The target was the phage gp6-like head-tail connector protein from Anaplasma: MMENSVFQILRKSSSKEFPVSLEDAKLFLGINNNKEDALLRNLISISTEYAQWYIERSLMQQTWQLSYSGEVVPKKIYLPFGPLISVTSVNTTSAGDEKVAIKSNNYCIDMLRSSIELSSCLNSVRVEIVYSAGYLAPEIIPAQVRHGILHHTAISYKNRSNVDIKHMTFLKEMYLPFRELKLVL

The starting design was a 71-residue minibinder: MFNVFDDLFEDRDFKYESSDGKVLFYARYKDGIYTVFLFYKDKVVIKKFNVKKKYTDEELIKLAEKIVKEL

Here is the predicted structure of the unmutated complex.
Amino acid sequence: MMENSVFQILRKSSSKEFPVSLEDAKLFLGINNNKEDALLRNLISISTEYAQWYIERSLMQQTWQLSYSGEVVPKKIYLPFGPLISVTSVNTTSAGDEKVAIKSNNYCIDMLRSSIELSSCLNSVRVEIVYSAGYLAPEIIPAQVRHGILHHTAISYKNRSNVDIKHMTFLKEMYLPFRELKLVL
Amino acid sequence: MFNVFDDLFEDRDFKYESSDGKVLFYARYKDGIYTVFLFYKDKVVIKKFNVKKKYTDEELIKLAEKIVKEL
Repeated sequence: MMENSVFQILRKSSSKEFPVSLEDAKLFLGINNNKEDALLRNLISISTEYAQWYIERSLMQQTWQLSYSGEVVPKKIYLPFGPLISVTSVNTTSAGDEKVAIKSNNYCIDMLRSSIELSSCLNSVRVEIVYSAGYLAPEIIPAQVRHGILHHTAISYKNRSNVDIKHMTFLKEMYLPFRELKLVL
Repeated sequence: MFNVFDDLFEDRDFKYESSDGKVLFYARYKDGIYTVFLFYKDKVVIKKFNVKKKYTDEELIKLAEKIVKEL
């Protein structure tokens, strides 16, 4: 094995709720029956995931696990896919495989920058951080992002397999102002 | 540092989907570093790690299988 794991992000759980409702999608499309509800739910799900990955934000509340391994664990760590809600746990592992839960008085959270600063990580070669991120309700999500999800759903519904590059360019332009610039490790 | 969409979805150099459609795996190699994405049963794993040599396709598929076993 030649890999030296440096960084990992795991999505542990996501919300069953979506930024836009099935009824919102039906109203947007002018549909007044229930015949295609399963298809529409699937398209909303796909469109929601696309938006989340493109702007690099958790839209509905989600739980993430960030892991870093190396010779030295960084003191300051960015927690991606914000906005950050809370940090659930911080665990470190020593070179001797001793696992330690770090209590909240041994780290500081910068909610504005979505980062955590560890006050002590002596002899640690691995850190695991579990955190929650996302908007607390659909109406808090920027309206242009929610509208982009409706558009993506409608484009997919109306065009099926014929979604083209101009459709996707339009969506990216709608989302661009809400994009996180970079993930920094 | 990477932007997940640009680095893995737009500019990847390896893609693997399992025959049953349950696993989706993307990988990008740049300057001795792999960035990989794996989707399985609504779980998402993104890893970034150093290697001495670029992996073969078989090694990348084995990596995807290892990640699935670890959840």

The site combined an exposed strand with a neighbouring helical surface. The binder's fourth strand paired with the target's strand, forming backbone hydrogen bonds from binder V44, I46 and K48 to target R11, I9 and F7, respectively. Alongside, the binder's first helix met the aromatic target residues Y50, W53 and Y54, while binder D6 and E10 formed salt bridges with target R179 and K172.

All structures and binding outcomes here were predicted by computation, and none was measured. Each mutant was built from the best design so far, called the reference, and compared with it.

The first mutant combined I46Y and F49E in the binder's fourth strand. Besides pairing with target I9, I46 had rested against target W53 and F81, while F49 had only grazed target S5 and V6. This mutant was predicted to associate with the target far less readily than the reference. It could not be placed reliably on the target, so its contacts were unknown. Tyrosine may have crowded the space around position 46, or glutamate may have suited the strand poorly.

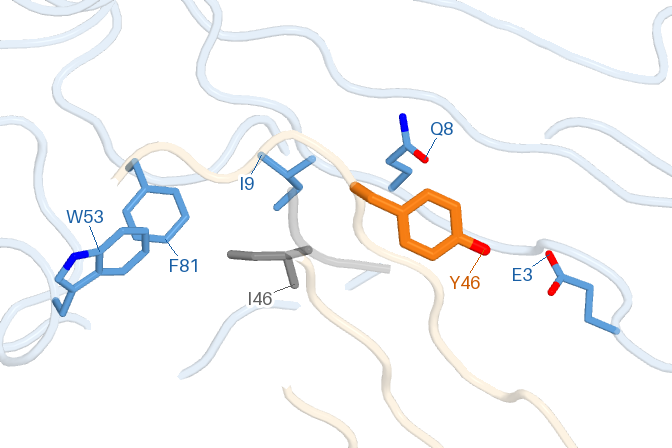
I46Y with the mutant laid onto the earlier design's pose, showing the old side chain in gray, the new one in orange and target E3, Q8, I9, W53 and F81 in blue. In every panel, a dashed line is a polar contact in that particular model; the text follows the consensus of the predictions, so the two can differ.

F9N and K48H came next. Binder F9, in a loop, had leaned on target W53, and K48 had met target F7 through both backbone pairing and packing. With these mutations present, modelled binding appeared greatly diminished. Again, no dependable bound arrangement emerged. Trading a phenyl ring for a small amide plausibly removed hydrophobic contact, and histidine lacks the long, flexible chain of lysine, but either change could have been responsible.

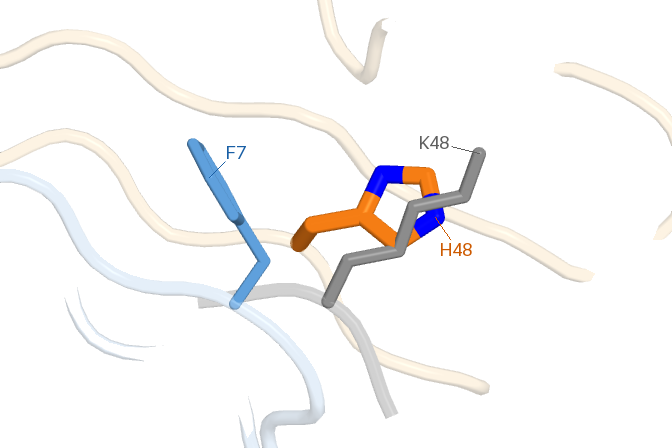
K48H on the binder, beside target F7.

F2Y added a hydroxyl group to a loop residue near the binder's N-terminus that had made no lasting contact with the target. The prediction suggested that this mutant bound more strongly than the reference, and it became the new reference. Y2 formed a hydrogen bond to target H152 and lay against target V163. The hydroxyl probably gave the ring a polar anchor, helping a loose end settle onto the surface.

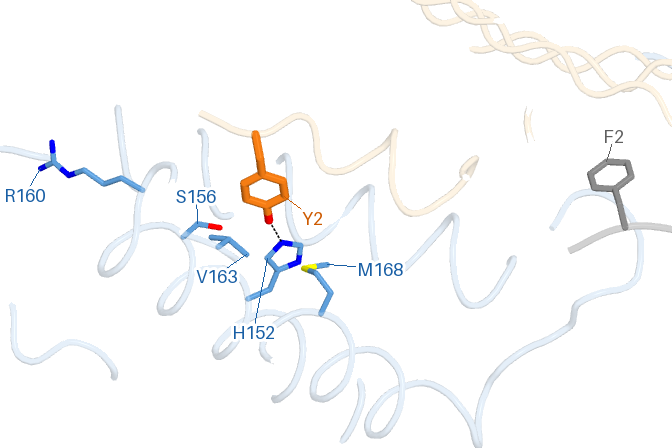
F2Y with the old binder laid onto the new pose, among target H152, S156, R160, V163 and M168.

F5R changed a residue in the binder's first helix that, in the reference, sat against target E49. The binder with F5R was predicted to underperform the reference by a wide margin. Although arginine might seem a natural partner for glutamate, R5 found no stable contact. Binder Y2 also lost its hold on target H152 and V163, and binder F9 came away from target L185. A hydrophobic residue here may have helped position the whole N-terminal segment.

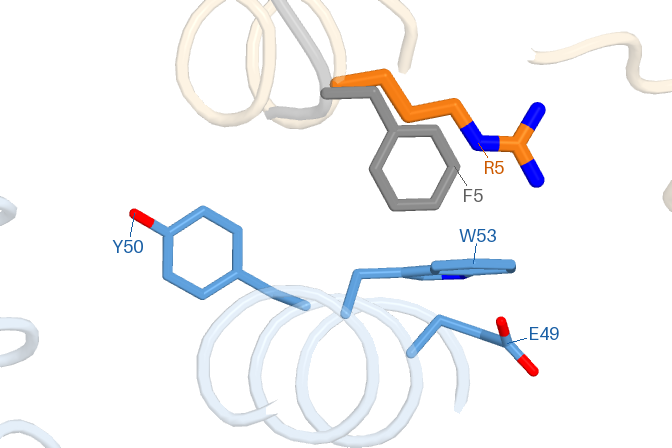
F5R on the binder, with target E49, Y50 and W53.

Another mutant carried F39K, V45E and K48Y. F39, in the binder's third strand, had touched target W53, and V45 had touched target Q8. K48 had engaged target F7 and hydrogen-bonded to the backbone of target L183. Against the reference, the computed outcome was a large loss.

Several new contacts looked attractive: E45 hydrogen-bonded to target Q8, and Y48 added backbone pairing with target V6 and contacts with target V184. However, K39 no longer held the target, and binder Y2 lost its bond to target H152. Replacing an aromatic neighbour of target W53 with a charge may have outweighed the additions, although the three effects could not be separated.

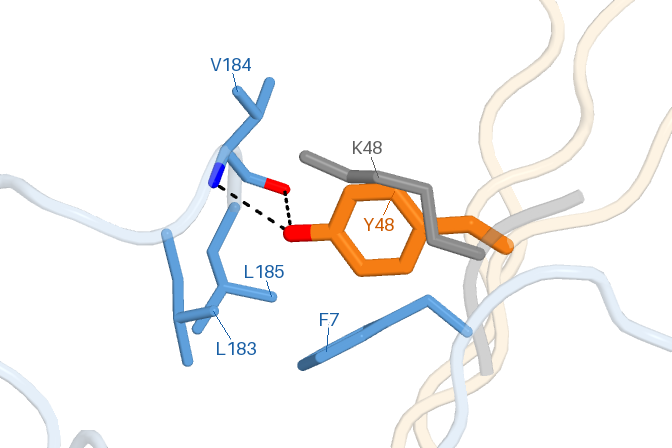
K48Y on the binder, with target F7, L183, V184 and L185.

F5L was paired with K47R. Binder F5 had rested on target E49, while K47, in the fourth strand, had both touched and hydrogen-bonded to target Q8. What the pair did to predicted binding was strengthen it, and both mutations were carried forward. R47 kept the interactions with target Q8 and also reached target V6. L5 only brushed target W53, and the bond from binder Y2 to target H152 disappeared. Arginine's broader coverage of the target strand offered a plausible explanation, though leucine may also have fitted the helix better.

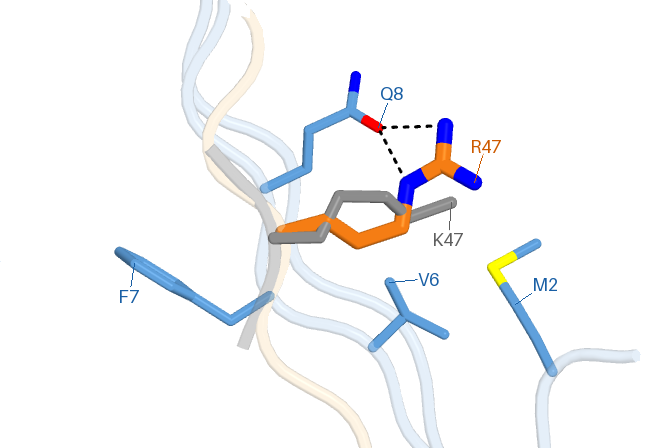
K47R on the binder, with target M2, V6, F7 and Q8.

L8M and V44L each exchanged one hydrophobic side chain for another. L8, in the binder's first helix, had nestled against target Y50, W53 and Y54, and V44 had lain against target R11 and W53. The mutant was expected to associate much less readily than the reference. M8 no longer reached target Y54, and L44 kept its backbone bond to target R11 but lost the packing there. Binder F39 also left target W53, while binder E10 gained a salt bridge to target K172. Shape seemed to matter around these aromatic residues, beyond hydrophobicity alone.

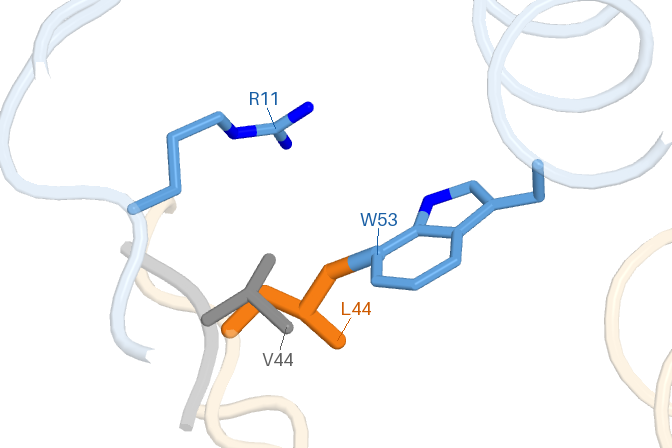
V44L on the binder, with target R11 and W53.

R28F altered the binder's second strand, where the arginine had made only glancing contact with target L185. In the presence of R28F, computed binding appeared diminished. F28 did settle against target L185, but binder D7 lost its packing with target Y50, as did binder I46 with target V184. The new contact may have come at the price of shifting the binder elsewhere.

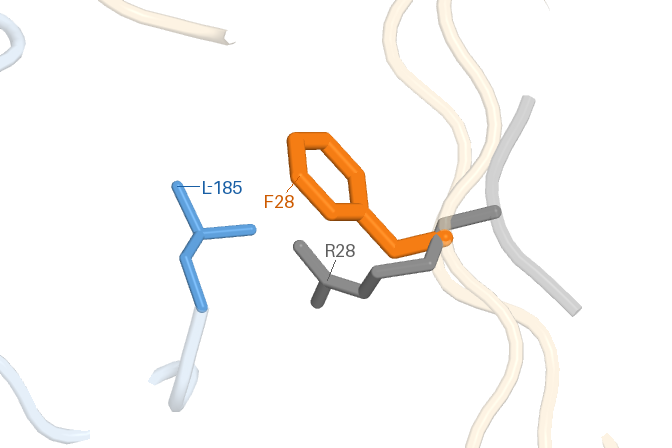
R28F on the binder, beside target L185.

R47G removed the side chain that had stretched across target V6 and Q8 and hydrogen-bonded to the latter. In the model, this mutant seemed to bind less strongly than the reference. G47 merely skimmed target F7 and Q8, although binder K48 gained a backbone bond to target V6. The lost side-chain contacts probably mattered, and glycine's flexibility generally makes it a poor strand residue.

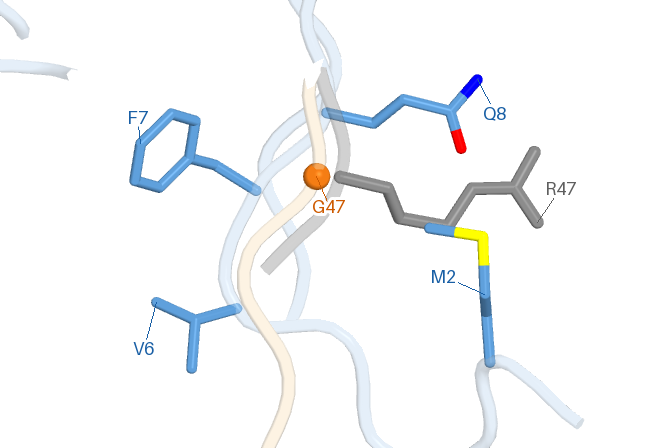
R47G on the binder, with target M2, V6, F7 and Q8.

K62E reversed a charge in the binder's second helix, at a position with no persistent target contact. The binder with K62E roughly matched the reference in predicted binding, and the mutation was not kept. E62 made no lasting contact either, consistent with a position outside the interface.

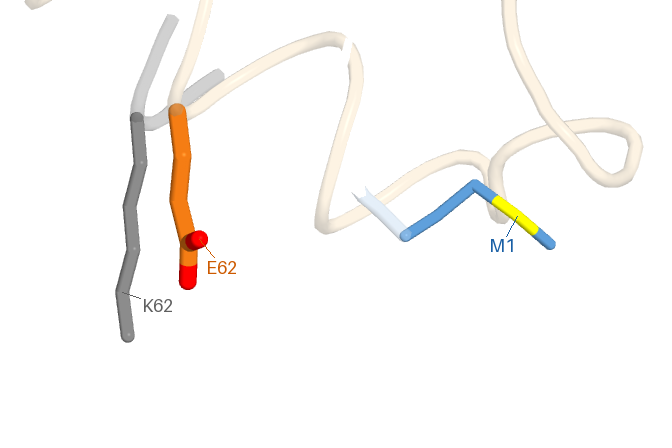
K62E on the binder, shown with target M1.

D42N and V44A were tried together. The backbone of D42, in a binder loop, had hydrogen-bonded to target R11, while V44 had paired with that arginine and touched both it and target W53. Relative to the reference, the modelled outcome was a wash, so the reference stayed. N42 and A44 preserved all of those contacts. Position 44 apparently tolerated a smaller side chain, and position 42 did not seem to require a negative charge.

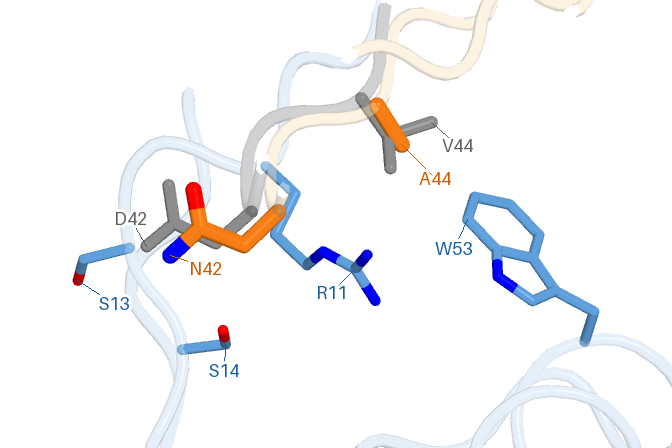
V44A and D42N on the binder, with target R11, S13, S14 and W53.

V45Y put an aromatic ring into the binder's fourth strand, where valine had rested against target Q8. Its effect on predicted binding was to weaken it. Y45 still touched target Q8 and even added a hydrogen bond to it, so the contacts did not explain the result.

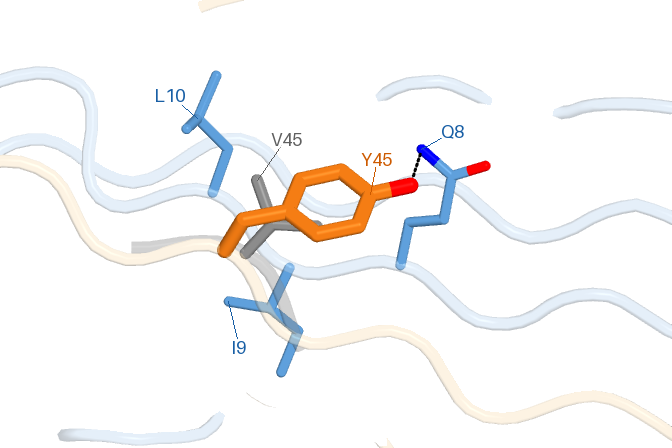
V45Y on the binder, with target Q8, I9 and L10.

The next mutant combined S19E, F39L and N50P. S19, in a binder loop, had no regular partner on the target. F39 had leaned on target W53, and N50, in the fourth strand, had hydrogen-bonded to target S5. This mutant was predicted to associate more readily than the reference, and all three mutations were carried forward.

E19 stayed clear of the target, L39 lightly touched target R11, and P50 lay against target E3 and N4. Nearby, binder F37 gained contact with target W53, binder I46 traded target W53 for L185, and binder K48 hydrogen-bonded to the backbone of target V184. Proline may have steadied the end of the paired stretch, and the smaller leucine may have let its neighbours repack, but no mutation was tested alone.

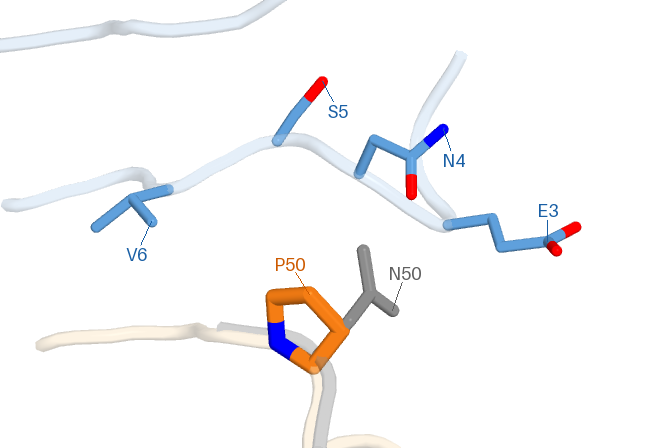
N50P on the binder, with target E3, N4, S5 and V6.

D42G stripped the side chain from the binder loop residue whose backbone had bonded to target R11. With glycine there, binding appeared reduced in the prediction. G42 kept the same bond, so the contacts offered no direct explanation. Since asparagine had been tolerated earlier, extra loop flexibility seemed a likelier cause than the missing charge.

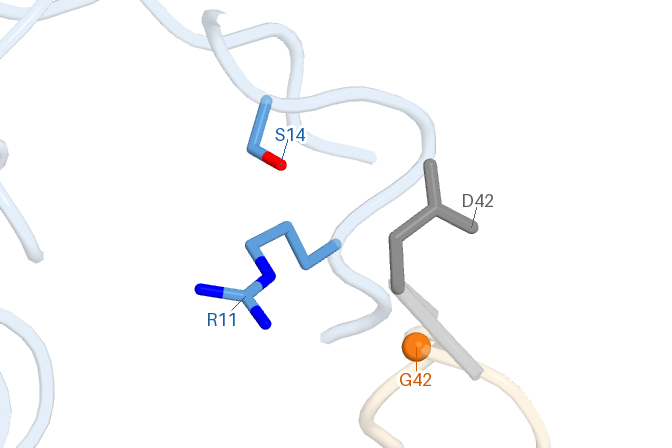
D42G on the binder, with target R11 and S14.

D7A was then combined with V44L. D7, in the binder's first helix, had touched and hydrogen-bonded to target Y50 and formed a salt bridge with target K172. V44 had sat against target R11 and W53. The calculation suggested that this mutant bound far less strongly than the reference.

A7 still touched target Y50 but lost both polar interactions, with binder E10 picking up target K172 instead. L44 retained valine's contacts, yet binder F9 and F37 came off target L185, and binder I46 came off target V184. Both the missing aspartate and crowding by leucine could have contributed.

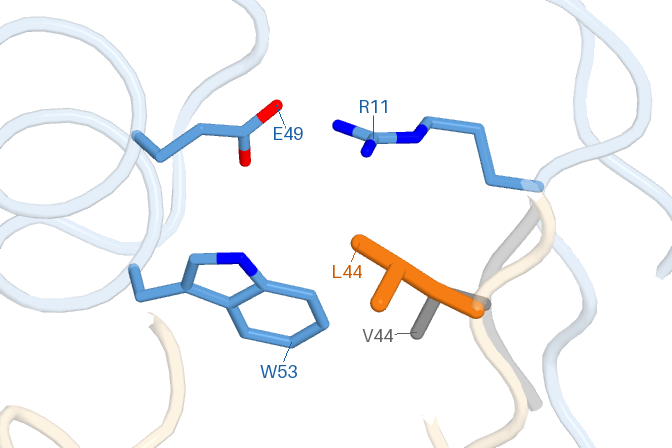
V44L on the binder, with target R11, E49 and W53.

L39Q, D42W and V44M all changed binder residues near target R11. L39 had grazed it, D42 had bonded to it through the backbone, and V44 had contacted both it and target W53. The binder with these mutations fell far short of the reference in computed binding. Q39 had no stable contact, W42 lost the backbone bond and only brushed target K12, and M44 kept valine's partners. Binder I46 regained target W53, but binder F37 lost target L185 and binder K48 lost its bond to target V184. The added bulk may have nudged the binder away from the target's C-terminus.

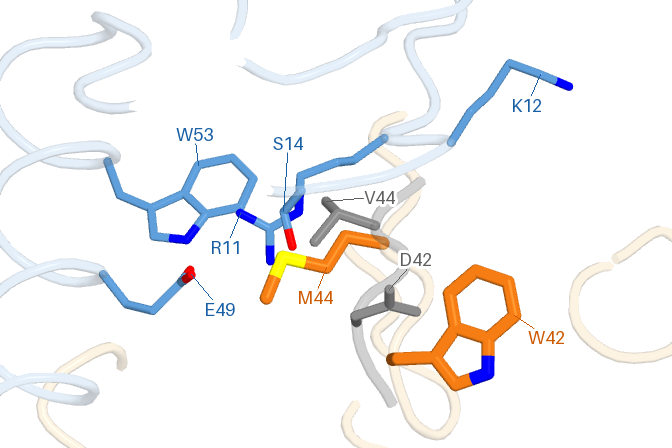
V44M and D42W on the binder, with target R11, K12, S14, E49 and W53.

V44Y, I46F and P50Y placed aromatic rings along the binder's fourth strand. V44 had touched target R11 and W53, I46 had fitted against target F81, V184 and L185, and P50 had met target E3 and N4. With the reference as the point of comparison, the predicted outcome was a heavy loss.

Y44 added hydrogen bonds to target E49 and W53, but F46 swapped its packing partners for target W53 and L183, and the binder's new Y50 only skimmed target M2, E3 and S5. Binder F37 and K48 also lost their holds on target L185 and V184, respectively. The rings were probably too large, collectively, to preserve the earlier fit.

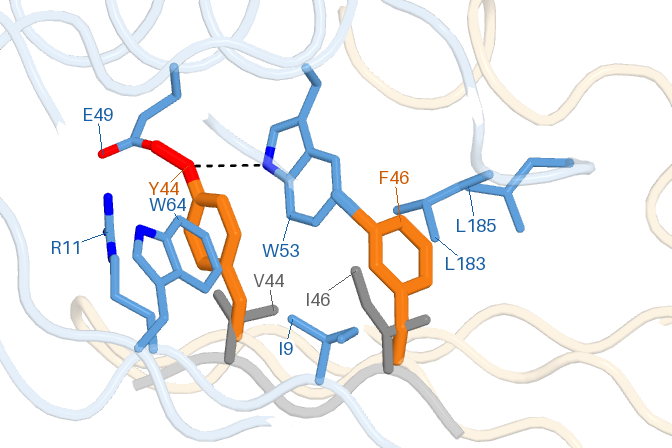
I46F and V44Y on the binder, with target I9, R11, E49, W53, W64, L183 and L185.

The best design overall carried F2Y, F5L, S19E, F39L, K47R and N50P. Its interface was modelled with confidence, and it was predicted to bind far better than the starting design.

Its sequence was: MYNVLDDLFEDRDFKYESEDGKVLFYARYKDGIYTVFLLYKDKVVIRKFPVKKKYTDEELIKLAEKIVKEL

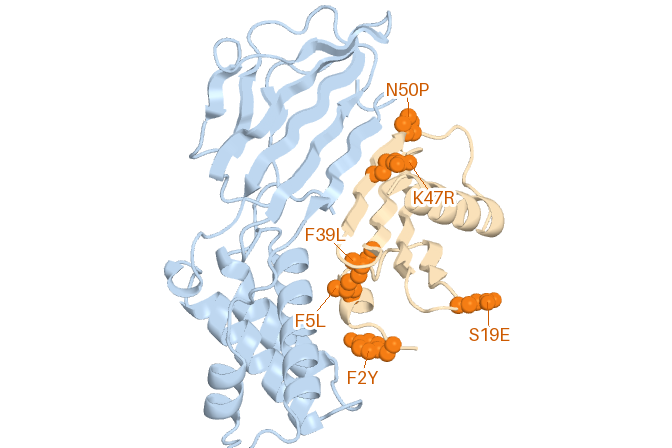
The whole final complex, with the target in pale blue, the binder in pale orange and the side chains that differ from the start as orange spheres.

For this target, the predictions favored a binder strand whose positions 44, 46 and 48 paired with target R11, I9 and F7. Along it, they favored a small side chain at 44, valine at 45, and isoleucine at 46 against target F81, V184 and L185. A long side chain capable of hydrogen bonding suited position 47 opposite target Q8. The best design also had lysine at 48 reaching target V184, and proline at 50 beside target E3 and N4.

Around target Y50, W53, Y54 and L185, the favored surface was hydrophobic, supplied by binder V4, L5, L8, F9 and F37, with binder D7 linking target Y50 and K172. Tyrosine was favored at binder position 2, although its hydrogen bond did not persist.

The predictions argued against glycine at binder positions 42 and 47, arginine at 5, and aromatic rings at 28 and 45. Every mutant that enlarged position 44 or 46, or made 39 polar, also fared much worse, though always alongside other mutations. Above all, an added local contact was seldom predicted to help when it came with looser packing around target W53, V184 and L185.